Scientist: The target, a glutaredoxin family protein, has this sequence: MADKNVTVYSTQTCPYCKMVKEFLKENGVAFKEVDVAADPKEAEALVARTGQMGVPQIDIDGDVVVGFDKDKLKKKLGL

The starting minibinder, 93 residues long, has this one: SEEEEEEEEITEEDIEEFEEFIEEYERIVEKMEDSPGHVQPIPIEVYIKLVREGRMSLRRFAKYLRNSPREFSKKEAEEILRELERFLEELRQ

Predicted starting complex, target first:
Amino acid sequence: MADKNVTVYSTQTCPYCKMVKEFLKENGVAFKEVDVAADPKEAEALVARTGQMGVPQIDIDGDVVVGFDKDKLKKKLGL
Amino acid sequence: SEEEEEEEEITEEDIEEFEEFIEEYERIVEKMEDSPGHVQPIPIEVYIKLVREGRMSLRRFAKYLRNSPREFSKKEAEEILRELERFLEELRQ
Repeated sequence: MADKNVTVYSTQTCPYCKMVKEFLKENGVAFKEVDVAADPKEAEALVARTGQMGVPQIDIDGDVVVGFDKDKLKKKLGL
Repeated sequence: SEEEEEEEEITEEDIEEFEEFIEEYERIVEKMEDSPGHVQPIPIEVYIKLVREGRMSLRRFAKYLRNSPREFSKKEAEEILRELERFLEELRQ
């Protein structure tokens, strides 16, 4: 619970990705970023796993939230 | 931790199936409502590159696209459709 692994899959031009990152920072949540437009292997792995071709996708300890969904993010982060 | 994928050749049958899919996708996009999403599509050429390299089959590419349109705006889906048509023309050369 206290040590969550959070990864944000994003692109450089994605406004919802910016909103997710700001939300996480405001709530003191550390996260890693993966630019899926710059690395096709990461885009391949992500879509094979989730079936979704969009960003942001936020991996929280193995559970992925697709899109900027505040309610789901709060729930999975215990906020 | 090491991933190796078999190279996949794109056959004439694969191209014909992809054309049929594009026609299906166009009909889906025409019927989409103008709803803003909270998701932006990853640039479609990222996935097209994977298909060219044999890392993703045309069939899997189509499957993922079928699952995604309701999450994108209609405008974004129309842009994807134009890129798909461009890719189909490339495959037919």

Where do they meet?

Colleague: All structures and binding outcomes here are computational predictions, not measurements. A binder loop runs past target Cys14 and Tyr16, pairing its backbone with target Met53, Val55 and Phe68. The binder's second and third helices cover target Met53 and the helical stretch from Pro40 to Ala48.

Scientist: What do Glu71 to Lys and Phe72 to Met do in the binder?

Colleague: The mutant scores level with the start, which stays. Just past the third helix, Met72 loses the ring's contacts with target Met53 and Gly54, while Lys71 only grazes target Gln52. Backbone hydrogen bonds to target Tyr16 and Phe68 disappear, but another forms to Val55, perhaps compensating.

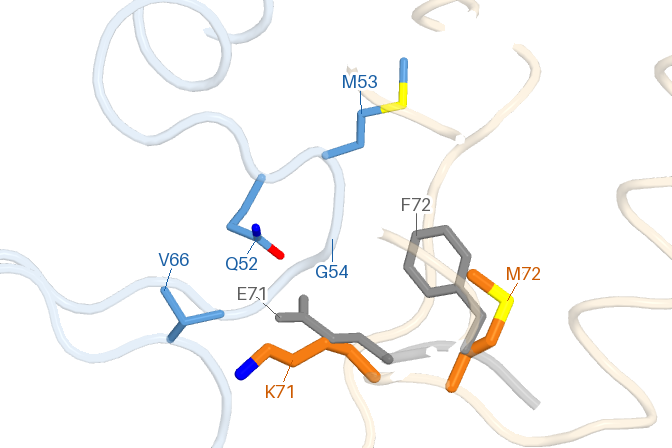
Binder Phe72 to Met and Glu71 to Lys near target Met53 and Val66, with old side chains gray, new ones orange and target residues blue. Only one of the repeated predictions is pictured each time, with dashes for its possible hydrogen bonds; only those that persist from model to model count as bonds in the text.

Scientist: And His38 to Tyr, Val46 to Thr, Tyr64 to Val and Leu65 to Ile?

Colleague: They are predicted to diminish binding sharply, with no reliable placement of the binder. Originally, loop residue His38 touches target Tyr16, Gly67 and Phe68, and the three helical residues meet target Pro40 or the Met53 patch. No single mutation can be blamed.

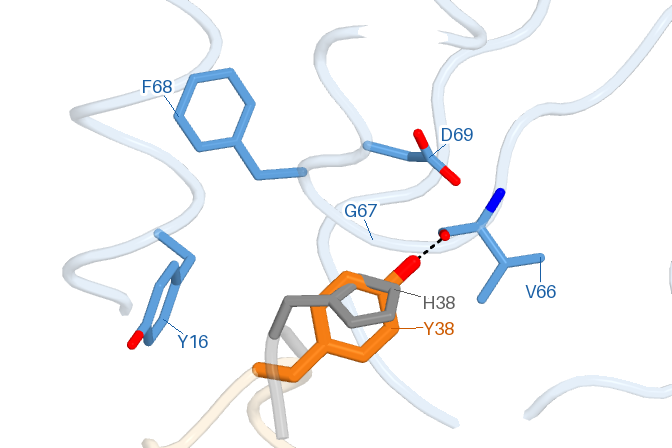
Binder His38 to Tyr beside target Tyr16, Gly67 and Phe68.

Scientist: What about Val46 to Tyr with Ser68 to Tyr?

Colleague: That pair scores far below the start, and its docking is uncertain. Val46, in the second helix, rests against target Pro40, and Ser68, in the third, skims target Gly51 to Met53. Either ring might be too bulky there.

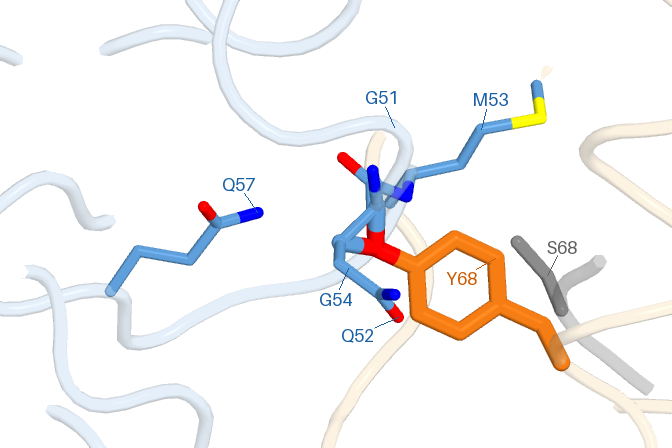
Binder Ser68 to Tyr near target Gly51, Gln52 and Met53.

Scientist: Gly37 to Asp, Ile42 to Gln, Lys49 to Asn and Phe61 to His?

Colleague: This mutant underperforms badly in silico, without a trustworthy complex. Loop residue Ile42 normally nestles among target Val36, Met53, Gly54 and Val55, and Phe61 leans on that methionine. Polar replacements plausibly suit this greasy patch poorly.

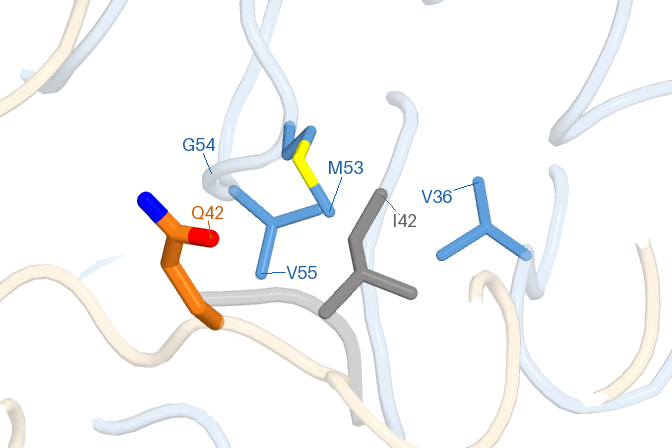
Binder Ile42 to Gln among target Val36, Met53 and Val55.

Scientist: How about Glu5 to Gln, Ile42 to Asp, Lys49 to Leu and Glu71 to Met?

Colleague: They are computed to be highly unfavorable, and no dependable arrangement emerges. Of the original four, only Ile42 makes substantial target contact, so the cost of burying a charge there is a likely cause.

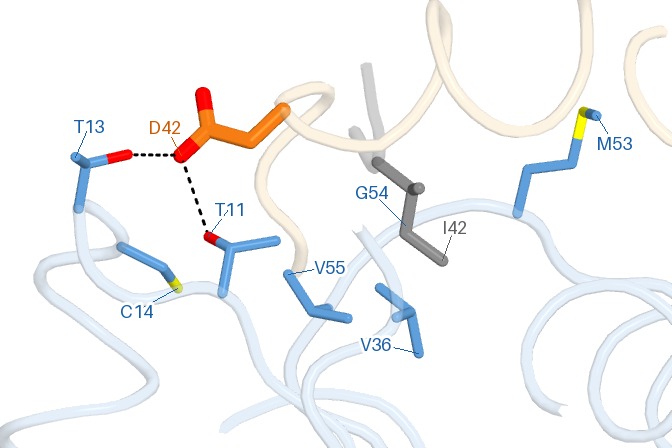
Binder Ile42 to Asp near target Val36, Met53 and Val55.

Scientist: What happens with His38 to Asn and Lys49 to Glu?

Colleague: The mutant scores above the start and becomes the best design so far. Asn38 gives up contact with target Tyr16, keeps Gly67 and Phe68, and adds a side-chain hydrogen bond to the Phe68 backbone. Glu49, in the second helix, loses a faint touch on target Pro40, and binder Arg55 no longer sits close to the like-charged target Lys41. The added bond or the eased repulsion could explain the gain.

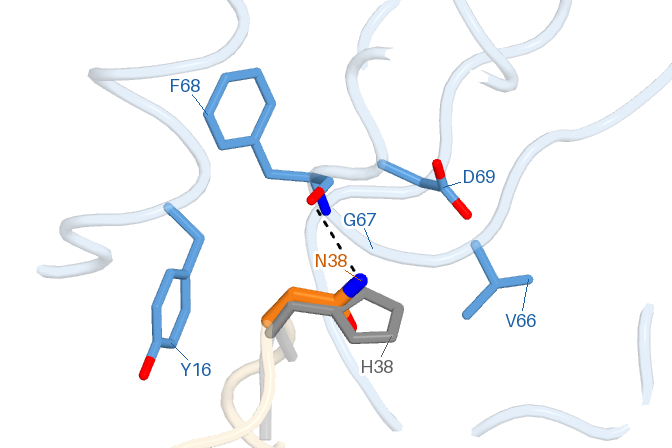
Binder His38 to Asn beside target Gly67 and Phe68.

Scientist: From there, Ala62 to Met and Tyr64 to Ala?

Colleague: They are predicted to diminish binding. Both lie in the third helix, where position 62 stays clear of the target. Tyr64 spans target Val47, Ala48 and Met53, but alanine reaches only Met53. The binder also shifts, breaking backbone bonds to target Tyr16 and Phe68.

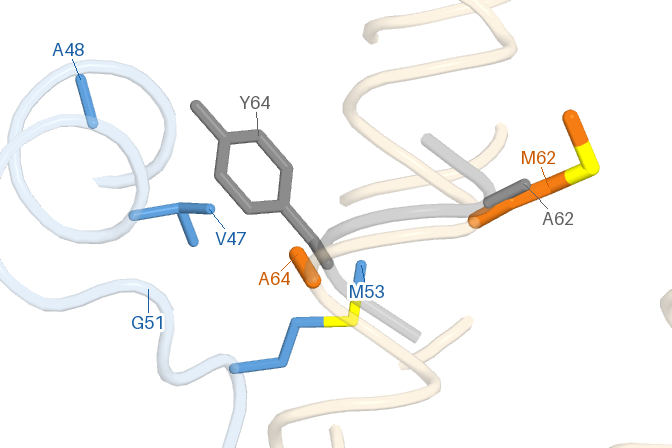
Binder Tyr64 to Ala and Ala62 to Met, with target Val47, Ala48 and Met53.

Scientist: Gly37 to Ser with Glu71 to Arg?

Colleague: This pair outperforms the best design so far in silico and is carried forward. Ser37 keeps the loop's backbone hydrogen bond to target Tyr16, while Arg71 lies against target Val66, which glutamate only brushed. A steadier loop or arginine's longer reach may help.

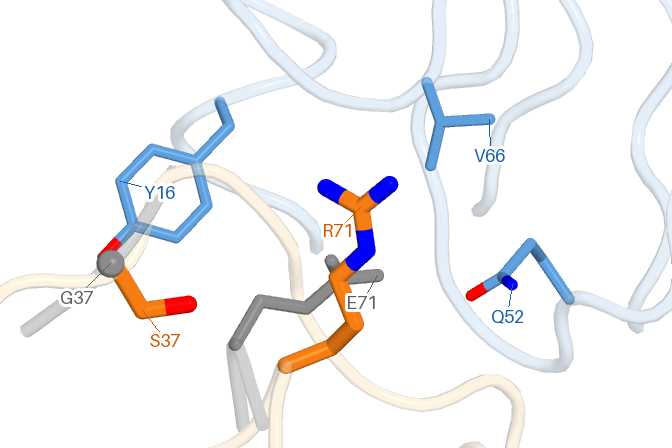
Binder Glu71 to Arg and Gly37 to Ser, with target Tyr16, Gln52 and Val66.

Scientist: Ser1 to Pro, Tyr47 to Ile, Leu50 to Ala and Tyr64 to Ser?

Colleague: The mutant scores far below the best design so far. Position 1 is off the interface, and Ile47 and Ala50, in the second helix, keep their partners. Ser64 loses target Val47 and Ala48, and binder Phe61 leaves target Met53, suggesting poorer coverage of this nonpolar patch.

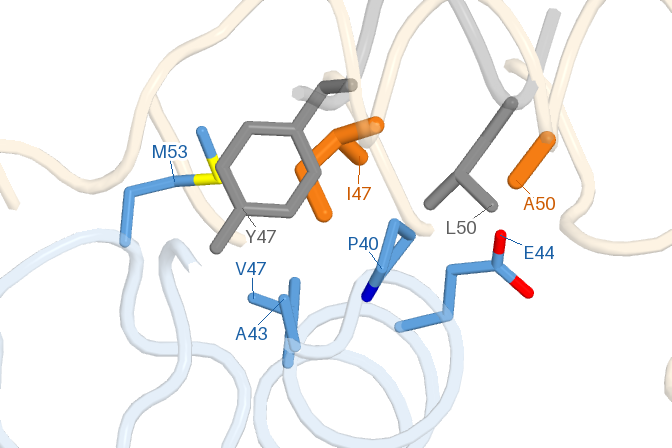
Binder Tyr47 to Ile and Leu50 to Ala near target Ala43, Glu44 and Val47.

Scientist: What of Ile42 to Leu, Leu50 to Arg, Phe61 to Leu and Arg71 to Phe?

Colleague: They are computed to be strongly unfavorable, leaving the binder's position unresolved. All four originals touch the target, at Met53, Glu44 or Val66 among others. Leucine keeps position 42 hydrophobic, so shape may matter there, though the other mutations could be responsible.

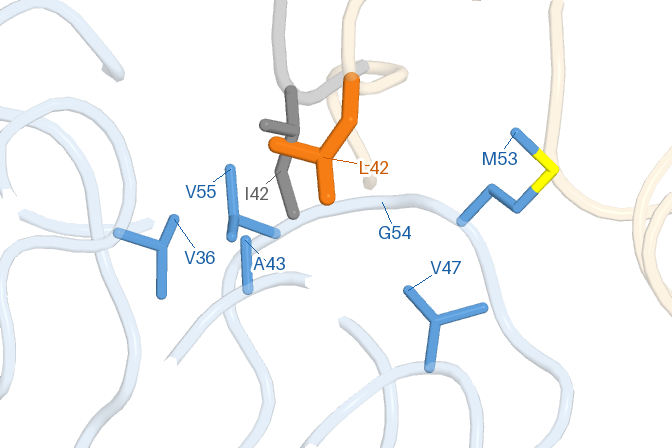
Binder Ile42 to Leu among target Val36, Met53 and Val55.

Scientist: And Glu45 to Arg with Tyr64 to Ala?

Colleague: A steep drop in binding is predicted. Position 45, in the second helix, has no lasting target contact either way. Ala64 loses target Val47, Ala48 and Gly51, and binder Ile42 loses target Gly54, so the missing ring looks the likelier cause.

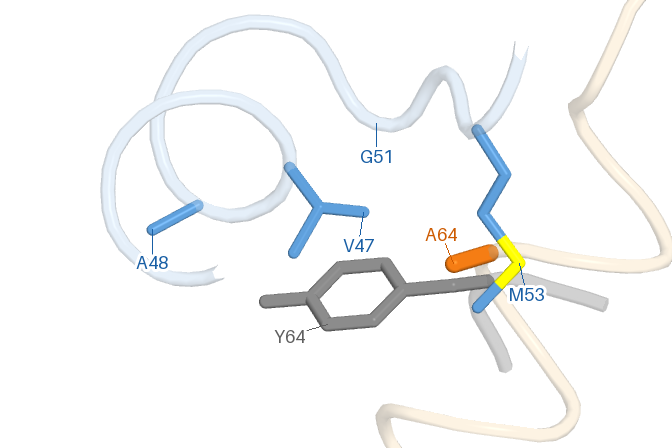
Binder Tyr64 to Ala opposite target Val47, Ala48 and Gly51.

Scientist: Arg55 to Leu with Tyr64 to Ala?

Colleague: This mutant also underperforms by a wide margin in silico. Leu55, in the loop between the second and third helices, drops arginine's contact with target Glu44, and Ala64 retains only target Met53. New contacts from binder Met56 and Ser68 apparently cannot compensate.

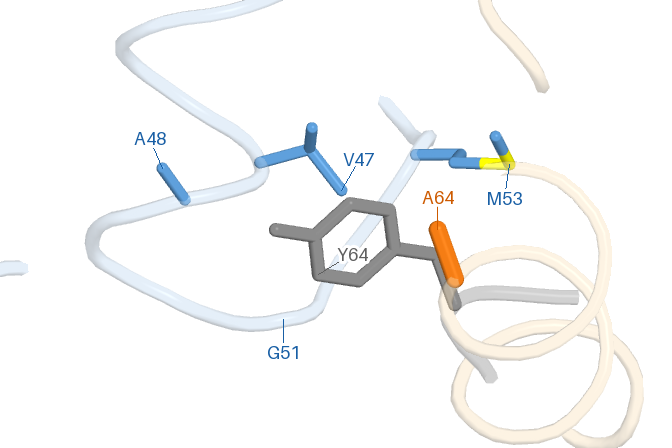
Binder Tyr64 to Ala beside target Val47, Ala48 and Met53.

Scientist: Pro41 to Glu, Arg55 to Ser, Tyr64 to His and Asn67 to Asp?

Colleague: Together they score below the best design so far. Glu41 and Asp67 gain backbone hydrogen bonds to target Val55 and Gln52, respectively. However, His64 loses target Ala48 and Gly51, Ser55 hardly reaches target Glu44, and the binder shifts, breaking Asn38's bonds to target Phe68. The losses seem to dominate.

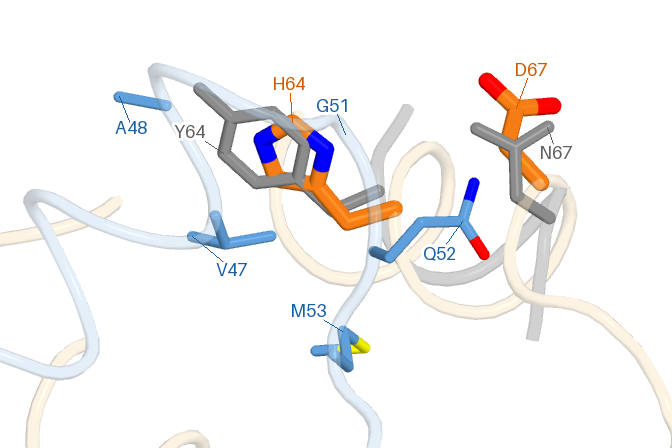
Binder Tyr64 to His and Asn67 to Asp near target Val47, Gln52 and Met53.

Scientist: What follows from Glu5 to Asp, Pro41 to Phe, Ile42 to Gln and Pro43 to Leu?

Colleague: The combination is computed to be very unfavorable. Position 5 stays off the interface, but the loop slips: Phe41 pairs with the backbone of target Val55, Leu43 takes over the bond to target Met53, and Gln42 scarcely touches that residue. Losing the isoleucine anchor and two stiffening prolines may explain it.

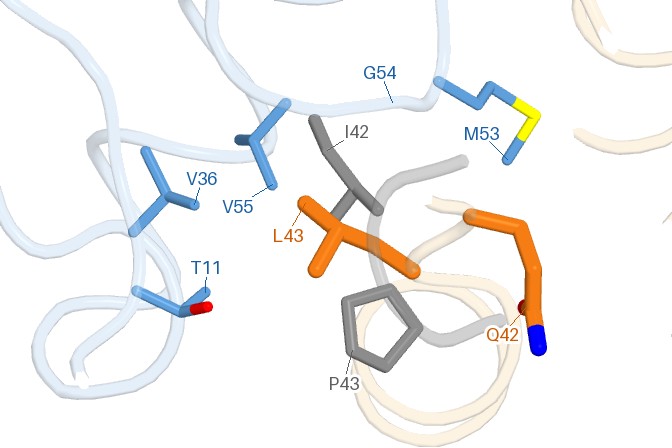
Binder Ile42 to Gln and Pro43 to Leu near target Met53 and Val55, with the old binder overlaid on the new pose.

Scientist: Lys31 to Arg, Glu45 to Arg, Leu50 to Ala and Arg55 to Leu?

Colleague: These are predicted to boost binding, giving a new best design so far. Neither new arginine holds a target contact. Ala50 eases away from target Glu44, which binder Met56 now meets, and Leu55 settles against target Pro40 and Lys41. The smaller Ala50 may make room, since Leu55 found no partner alongside Leu50 and Ala64. Three of these mutations appeared in poorer mutants, each of which also lacked Tyr64.

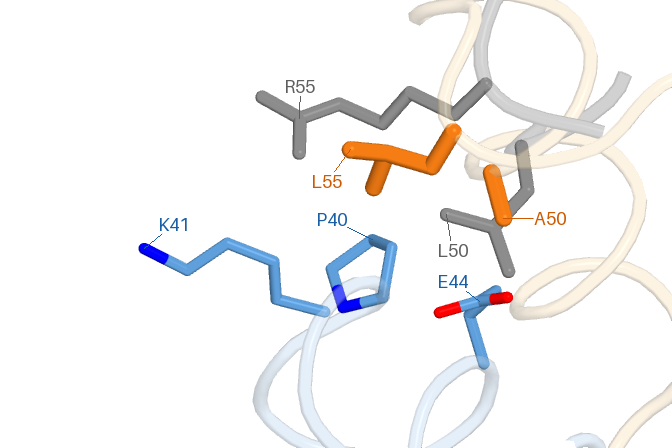
Binder Arg55 to Leu and Leu50 to Ala near target Pro40, Lys41 and Glu44.

Scientist: Tyr47 to Ile with Phe61 to Met?

Colleague: The pair is computed to be about neutral and is not kept. Ile47 holds target Met53 but loses Ala43 and Val47, and Met61 only skims Met53. New contacts with target Ala37 and Pro40 may offset that.

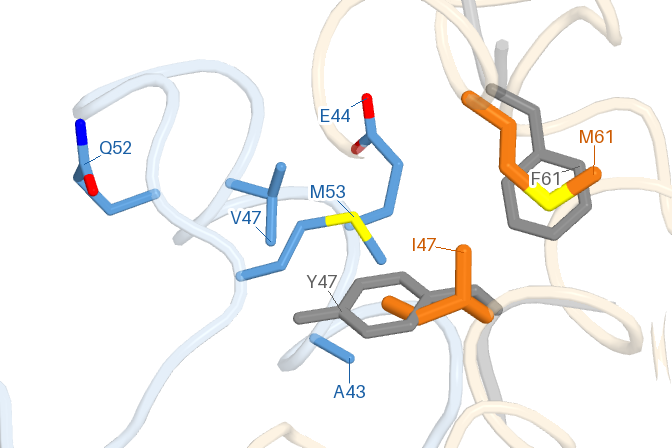
Binder Tyr47 to Ile and Phe61 to Met near target Ala43, Val47 and Met53.

Scientist: And Phe61 to Met with Tyr64 to Ala?

Colleague: That mutant scores below the best design so far. Met61 again grazes target Met53, while Ala64 loses target Val47 and Ala48. Since Met61 was tolerated alongside Ile47, suspicion falls on removing Tyr64.

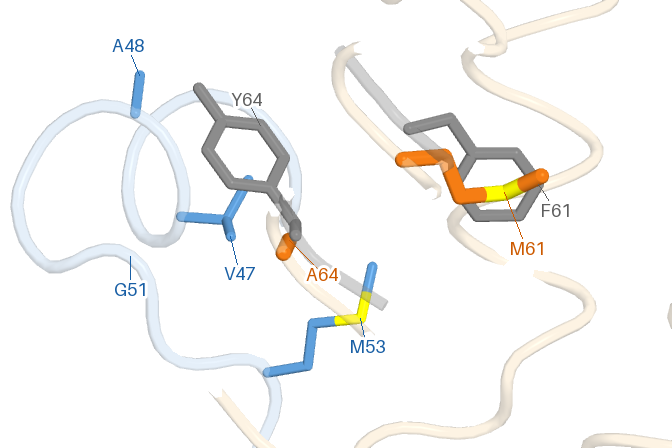
Binder Tyr64 to Ala and Phe61 to Met near target Val47, Ala48 and Met53.

Scientist: Which design comes out best overall?

Colleague: The one carrying Lys31 to Arg, Gly37 to Ser, His38 to Asn, Glu45 to Arg, Lys49 to Glu, Leu50 to Ala, Arg55 to Leu and Glu71 to Arg. It scores far above the start, with a confidently predicted interface.

Its sequence is: SEEEEEEEEITEEDIEEFEEFIEEYERIVERMEDSPSNVQPIPIRVYIEAVREGLMSLRRFAKYLRNSPRRFSKKEAEEILRELERFLEELRQ

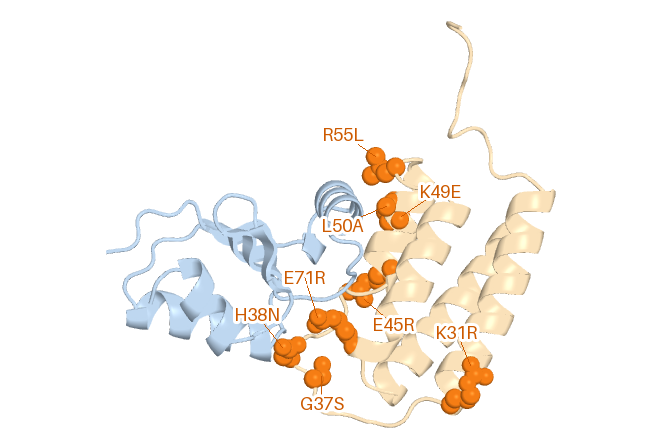
The final complex, with the target pale blue, the binder pale orange and side chains that differ from the start as orange spheres.

Scientist: So what does this target want from a binder?

Colleague: The predictions favor a loop hydrogen-bonded to target Tyr16, Phe68, Val55 and Met53, with a small amide at binder position 38 and isoleucine at 42. They favor hydrophobic side chains around target Met53, especially the large Tyr64 ring reaching target Val47 and Ala48, while binder positions 47, 61 and 72 appear more forgiving. At the edges, the favored combination has binder Leu55 by target Pro40, a small residue at 50, Arg60 in a salt bridge with target Glu44, and Arg71 against target Val66.

They argue against shrinking Tyr64, replacing Ile42 or disturbing the loop's backbone pairing. Every mutant that changed either residue scored lower, though always with other mutations present.